Mutating an antibody Fv against a HicB-like antitoxin domain

A lone tryptophan sits on a glutamate-rich helix of the target, a HicB-like antitoxin domain protein from Cyanobacteriota. That helix, a nearby strand and adjoining loops form the site for an antibody Fv. All structures here are computed, and changes in binding reflect a prediction model's assessment of each interface, not a measurement.

Target: MKNNSTLEYCLSLKYPISIYPEDEGGYTALIPDLPGCITQGETLEEVFVNIEEARELWIETVYNSSKKDISLPSKRQNTYG

Starting Fv: VH: EVQLQESGPSLVKPSQTLSLTCSVTGDSITNRYWSWIRKFPGNKLEYMGYITYIGIAFYHPSLKSRISITRDTSKNQHYLQLSSVTTEDTATYYCANNHRDYWGEGTLVTVSA VL: DIVLTQSPATLSVTPGDSVSLSCRASQSVGEALHWYQQKSHESPRLLIKYGWAPESGIPSRFSGSGSGTDFTLSINSVETEDFGMYFCQQARGSRNTFGGGTKLEIK

Predicted starting complex, target first:
Amino acid sequence: MKNNSTLEYCLSLKYPISIYPEDEGGYTALIPDLPGCITQGETLEEVFVNIEEARELWIETVYNSSKKDISLPSKRQNTYG
Amino acid sequence: EVQLQESGPSLVKPSQTLSLTCSVTGDSITNRYWSWIRKFPGNKLEYMGYITYIGIAFYHPSLKSRISITRDTSKNQHYLQLSSVTTEDTATYYCANNHRDYWGEGTLVTVSA
Amino acid sequence: DIVLTQSPATLSVTPGDSVSLSCRASQSVGEALHWYQQKSHESPRLLIKYGWAPESGIPSRFSGSGSGTDFTLSINSVETEDFGMYFCQQARGSRNTFGGGTKLEIK
Repeated sequence: MKNNSTLEYCLSLKYPISIYPEDEGGYTALIPDLPGCITQGETLEEVFVNIEEARELWIETVYNSSKKDISLPSKRQNTYG
Repeated sequence: EVQLQESGPSLVKPSQTLSLTCSVTGDSITNRYWSWIRKFPGNKLEYMGYITYIGIAFYHPSLKSRISITRDTSKNQHYLQLSSVTTEDTATYYCANNHRDYWGEGTLVTVSA
Repeated sequence: DIVLTQSPATLSVTPGDSVSLSCRASQSVGEALHWYQQKSHESPRLLIKYGWAPESGIPSRFSGSGSGTDFTLSINSVETEDFGMYFCQQARGSRNTFGGGTKLEIK
């Protein structure tokens, strides 16, 4: 993270999310750009709420530790539709 | 500084509904995620559920049929209701800022005839 | 549900000893595991987030490591204020669970 970054700026960043349906029901969600940011939910609505809470906690934790950089969000590759 | 305080009856009879209040000072309850956790005799902790910024609650599936977490933003309070209690629901109940360091002092609730 | 197994159940030590507490998950939790301390008559205190990150104000003698299924809380040179219960929590959504705890007590 750049020297001028604030916690508020880092929390404002928007990341792609990977969501995996589970064989036993429910969903696992993670943010690949934020290693270790992972959650679970019983429905898609729940998992979206849970991954947002997890993103906030992950970013706060890493920001306050000063031991890891916070990666910028990966961008979707441009392709013909 | 955020502070949390649980309140409610310390004794509840079997089959009744356990009702607790968490009063929050130092921040608006609409700015954080709030959870309820209980500690059984024998030092076993159980996560019960949480309520989000917009007032939608999610519950551990094992309690889903008996639990309700709600809030009153004008009083800056959130609430736990657990219906159809048995003696196995005897525990110390905590409210907390979900996955963070702010916890209430806890309140012991005994379920006894 | 993901079961967290903490070992040992009780650990008796003399102040100044260094110790390690184990938490094993029945399936991978990635890094979504937190450690708490609870002393008698107190509320739980968050020690370590994500298996590695100390909470603000936590003494440097506490550290955490591990990922996936095997996690360790280490206390380097135990002090008298460290005696009490230690719990791990997997924090993956509404199904999150706690371990059974390790009691750290004076020998």

HC and LC mark the binder's heavy and light chains, each numbered sequentially. Residues without either prefix belong to the target.

1. Is predicted binding lower or higher after A to F at LC position 53, where alanine grazes T61? Much lower. The mutant cannot be placed reliably on the target, perhaps because the ring needs more room than this spot offers.

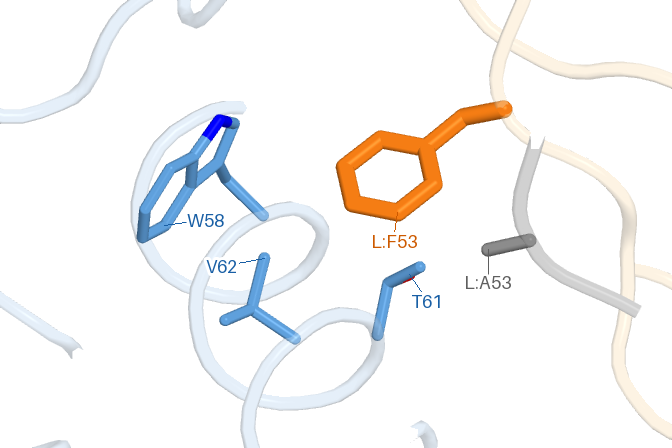
A to F at LC position 53 near W58, T61 and V62, with the old side chain gray, the new one orange and target residues blue. Here and below, any dashes link polar atoms that lie close in one sampled model; only those that persist from model to model count as bonds in the text.

2. LC R92 hydrogen-bonds to T28 and rests against I38 and T39, so is R to L there a good idea or a bad one? A good idea: predicted affinity rises, and this mutant becomes the current lead. Leucine lies along I38, T39 and Q40, while the T28 bond and LC R95's contact with Q40 disappear. A compact nonpolar side chain probably fits this strand better.

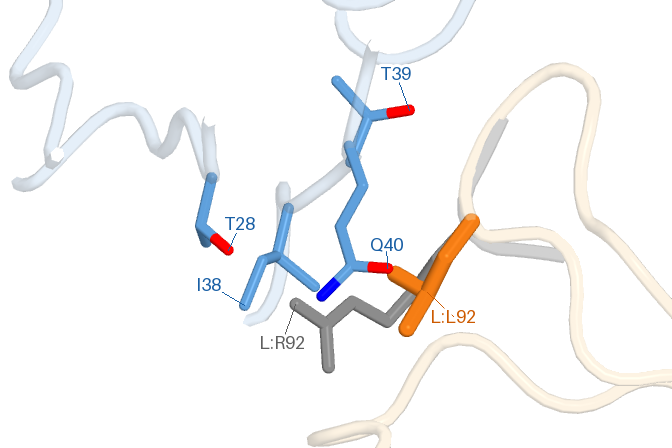
R to L at LC position 92, with T28, I38, T39 and Q40.

3. On this new background, is A to F at LC position 53, still just brushing T61, predicted to strengthen binding? No, it appears to weaken it greatly. The ring meets T61 and S65, but its bulk may keep the surrounding loop from settling.

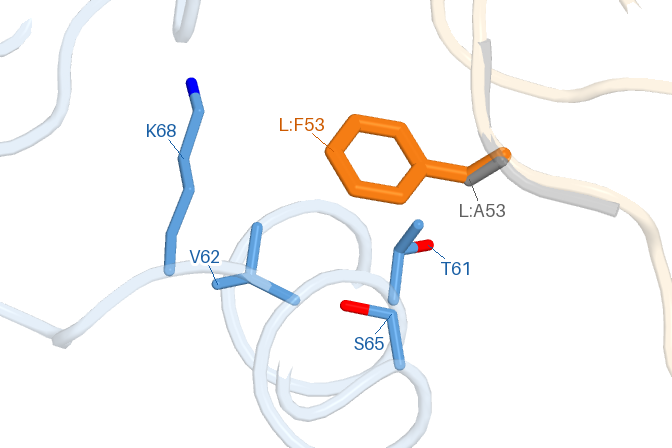
A to F at LC position 53, with T61, V62, S65 and K68.

4. HC Y53 leans on E56 and hydrogen-bonds to it. Is modelled binding lower or higher after Y to R? Neither; it is essentially the same, and tyrosine stays. Arginine forms a salt bridge with E56, apparently a fair exchange for the old contacts.

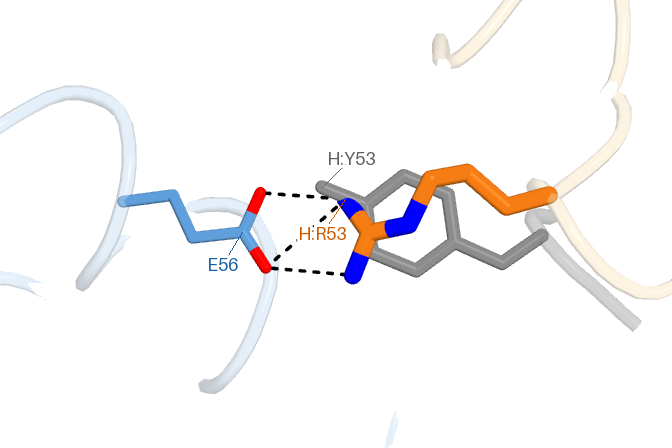
Y to R at HC position 53, beside E56.

5. How about E to I at LC position 31, where glutamate touches G36 and pairs with K68: good idea or bad? Bad; predicted binding drops sharply. Isoleucine still touches G36 but cannot form the salt bridge, a likely cause. HC contacts also shift, with HC H99 and HC R100 releasing E53.

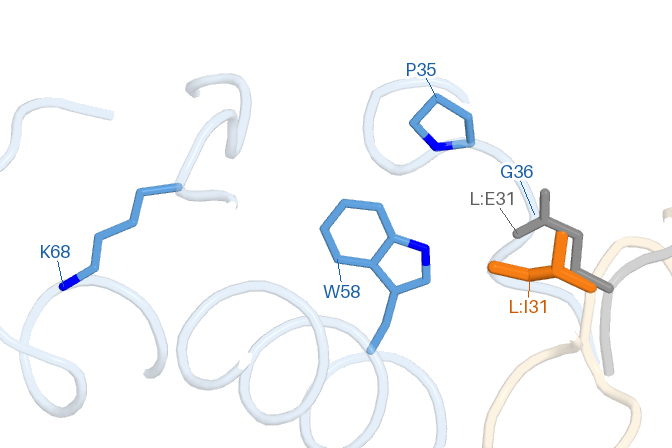
E to I at LC position 31, with P35, G36, W58 and K68.

6. HC H99 hydrogen-bonds to E53 and lies against L57. Is the H to R mutant predicted to bind more strongly? No, it appears to bind more weakly. Arginine keeps L57 and bridges to E56 and E60, but HC R100 loses E53 and L57, and LC K49 loses its hydrogen bond to T61. The longer side chain may displace its neighbour.

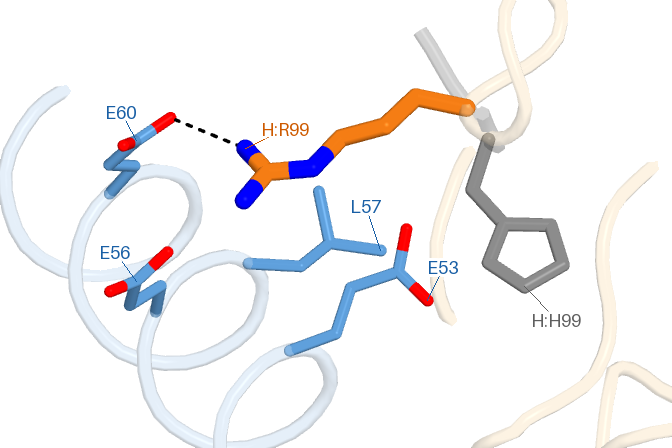
H to R at HC position 99, with E53, E56, L57 and E60.

7. Is computed binding lower or higher after Y to F at HC position 53, the tyrosine bonded to E56? Far lower. Phenylalanine finds no lasting contact, and HC H99 and HC R100 lose their bonds to E53. Since arginine is tolerated here, the position seems to need a hydrogen-bond donor for E56.

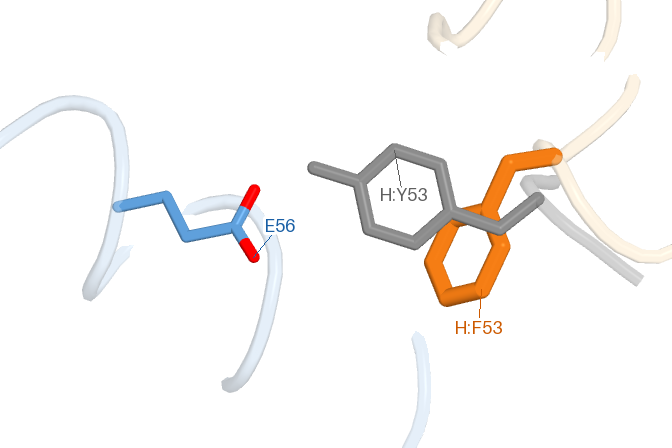
Y to F at HC position 53, beside E56.

8. Good idea or bad: W to D at LC position 52, whose rings cover V62, S65 and K68? Bad; predicted binding falls steeply. No dependable bound arrangement emerges. A small, charged aspartate presumably cannot replace the broad surface laid over the helix end, even with lysine nearby.

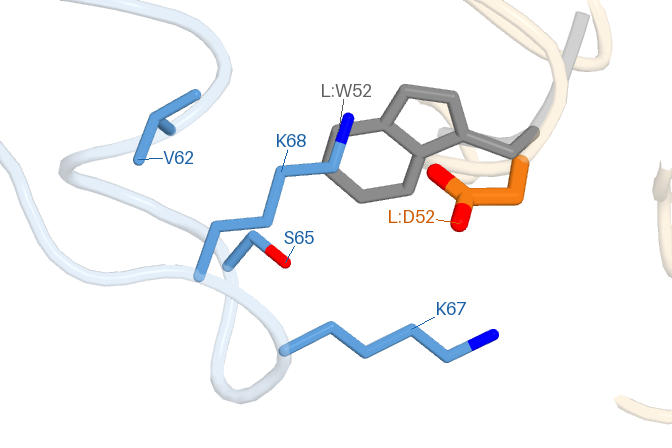
W to D at LC position 52, with V62, S65, K67 and K68.

9. LC G30 has no consistent contact with the target. Is the G to D mutant predicted to bind more strongly? Yes, it appears to, and it becomes the current lead, retaining LC L92. Aspartate rests against I38 without forming a salt bridge, so the gain may come from added contact or a less flexible loop.

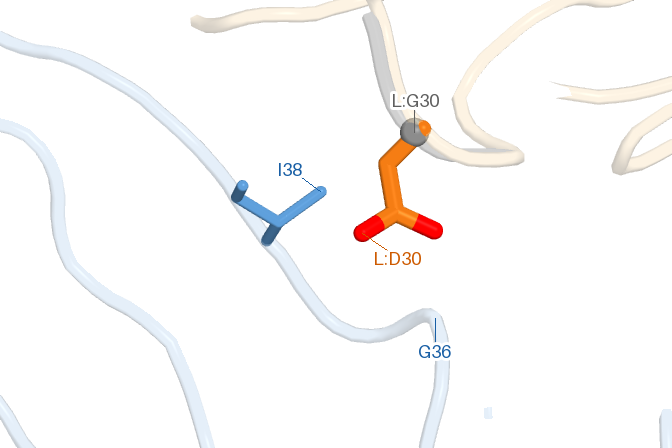
G to D at LC position 30, with G36 and I38.

10. Is expected binding lower or higher after P to L at LC position 54, which makes no regular contact? Neither; it holds about level, and proline is kept. Leucine does not engage the target either, which probably explains the indifference.

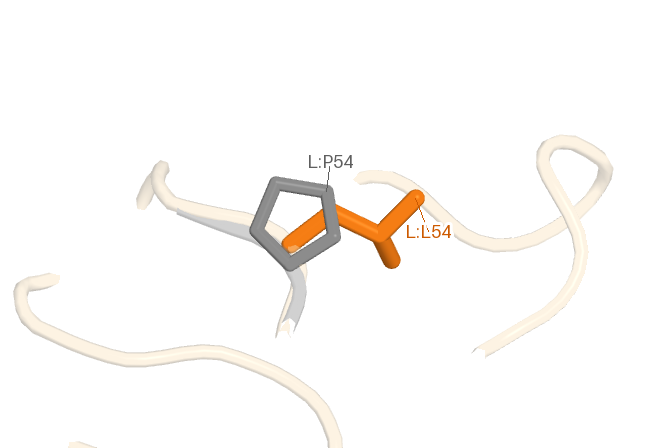
P to L at LC position 54, with no target residue close enough to draw.

11. In the current lead, HC H99 touches only L57. Is H to R a good or bad idea here? Bad; modelled binding drops a long way. Arginine again touches L57 and pairs with E56 and E60, but HC R100 loses E60, LC D30 leaves I38 and LC L92 leaves T39. The new salt bridges seem to come at the expense of established contacts.

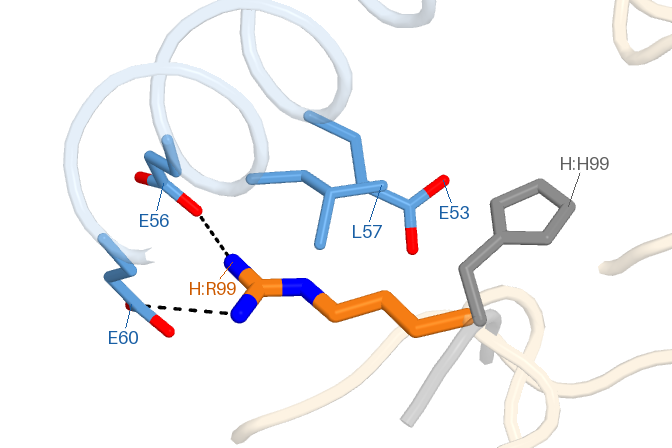
H to R at HC position 99, among E53, E56, L57 and E60.

12. Is Y to H at HC position 33, where tyrosine lies against E53, predicted to tighten binding? No, the mutant appears much weaker. Histidine still meets E53, but HC Y53 loses its hydrogen bond to E56. The larger ring may help hold that neighbour in place.

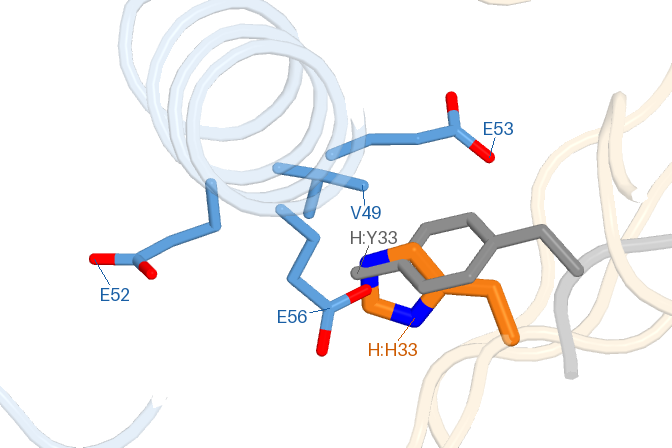
Y to H at HC position 33, with V49, E52, E53 and E56.

13. HC R100 rests on L57 and forms a salt bridge with E60. Is predicted binding lower or higher after R to Y? Far lower. Tyrosine holds neither contact, and a new hydrogen bond from HC H99 to E60 does not compensate. This acidic patch probably favors a long, positive side chain here.

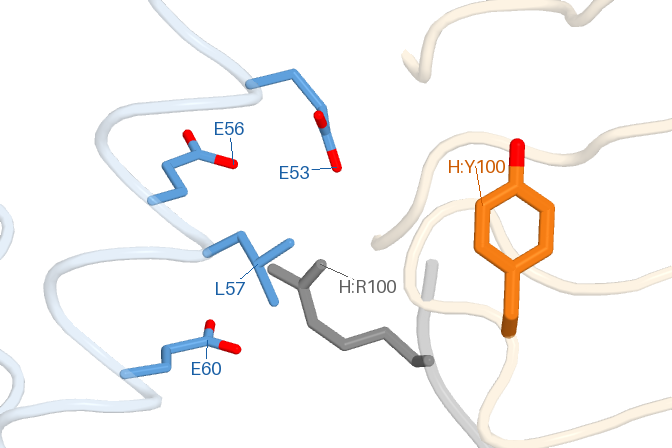
R to Y at HC position 100, with E53, E56, L57 and E60.

14. What about G to D at LC position 93, whose backbone hydrogen-bonds to T39: good idea or bad? Bad; computed binding plunges. The complex has no trustworthy predicted arrangement. Glycine may be what lets the backbone approach the strand so closely.

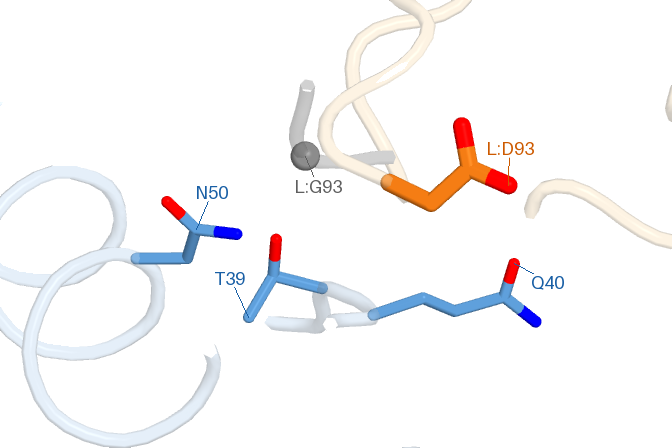
G to D at LC position 93, overlaid on the current lead's pose, with T39, Q40 and N50.

15. LC L92 spans I38, T39 and Q40. Is the L to T mutant predicted to bind more strongly? No, it appears to bind far more weakly. Threonine only skims those residues, while LC G93 loses its T39 bond and LC E31 leaves G36. It is probably too short and polar to seat the loop.

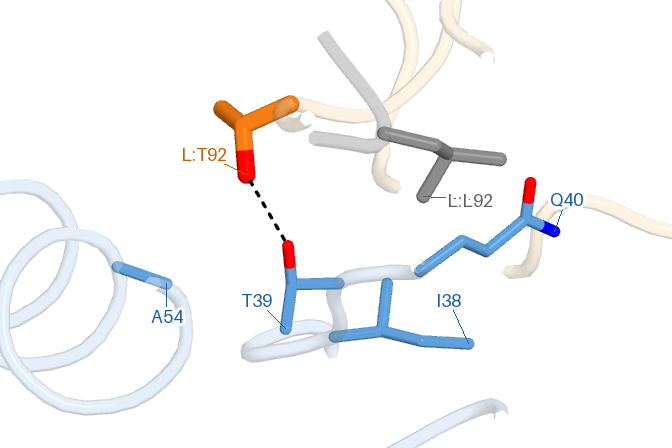
L to T at LC position 92, with I38, T39, Q40 and A54.

16. Is modelled binding lower or higher after H to W at HC position 99, where histidine sits against L57? Lower. Tryptophan touches both E53 and L57, so the contacts do not explain the decline, though its size may be awkward here.

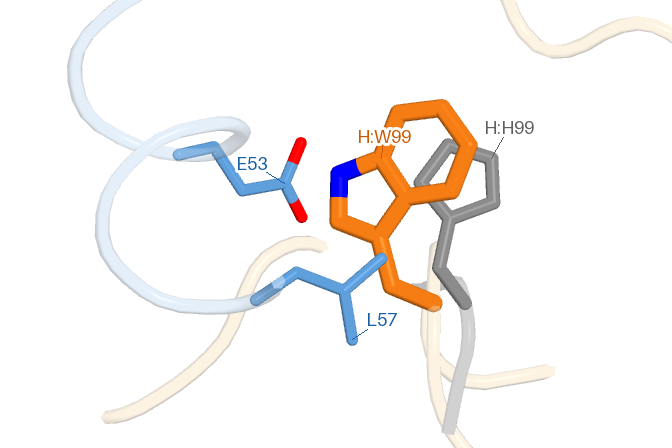
H to W at HC position 99, with E53 and L57.

17. Good or bad for binding: L to Y at LC position 92, the leucine along I38, T39 and Q40? Bad; predicted affinity falls heavily. Tyrosine keeps I38 and Q40 but misses T39. A rigid ring seems to follow the strand less well than leucine.

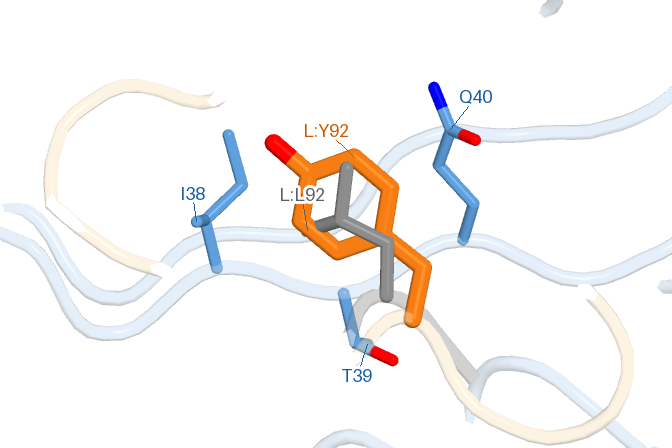
L to Y at LC position 92, with I38, T39 and Q40.

18. Is H to K at HC position 99, the histidine touching L57, predicted to strengthen binding? No, it appears to weaken it greatly. Lysine keeps L57 and pairs with E60, while HC R100 loses that salt bridge. Like arginine, it may compete with its neighbour.

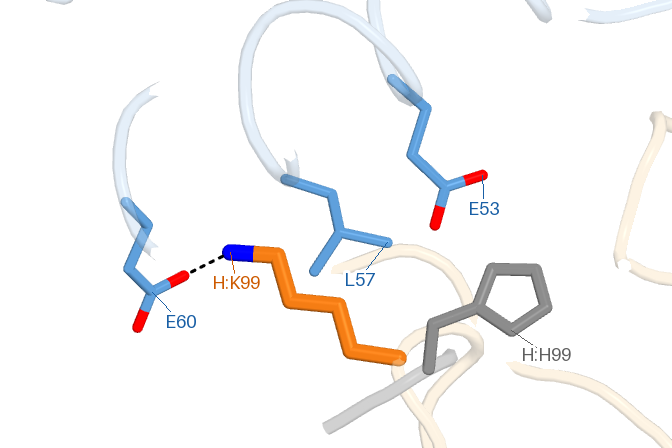
H to K at HC position 99, with E53, L57 and E60.

The best design carries R to L at LC position 92 and G to D at LC position 30. It is predicted to bind far better than the starting Fv, with a confidently modelled interface.

Final Fv: VH: EVQLQESGPSLVKPSQTLSLTCSVTGDSITNRYWSWIRKFPGNKLEYMGYITYIGIAFYHPSLKSRISITRDTSKNQHYLQLSSVTTEDTATYYCANNHRDYWGEGTLVTVSA VL: DIVLTQSPATLSVTPGDSVSLSCRASQSVDEALHWYQQKSHESPRLLIKYGWAPESGIPSRFSGSGSGTDFTLSINSVETEDFGMYFCQQALGSRNTFGGGTKLEIK

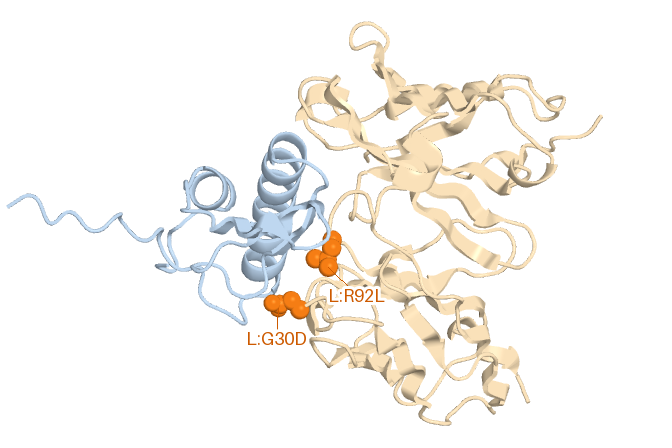
The whole final complex, with the target pale blue, the binder pale orange and the changed side chains, LC D30 and LC L92, as orange spheres.

So what does this target want from a binder? Along the strand from I38 to Q40, the predictions favor a close fit: a medium-sized nonpolar side chain as in LC L92, glycine at LC position 93 for the backbone bond, and LC D30 against I38. Around the helix end, they favor the broad aromatic LC W52, the small LC A53 and the acidic LC E31 paired with K68.

On the acidic helix face, they favor HC Y33 against E53, a donor such as tyrosine or arginine at HC position 53 for E56, and HC R100 paired with E60 beside the modestly sized HC H99. LC Y50 against L57, W58 and T61, and HC F58 against E46 and V49, also line the modelled interface, though no mutant tests them.

The predictions argue against bulk at LC position 53, threonine or tyrosine at LC position 92, and long positive or bulky side chains at HC position 99. Even on this acidic surface, an added salt bridge can accompany weaker predicted binding when a neighbour loses its own.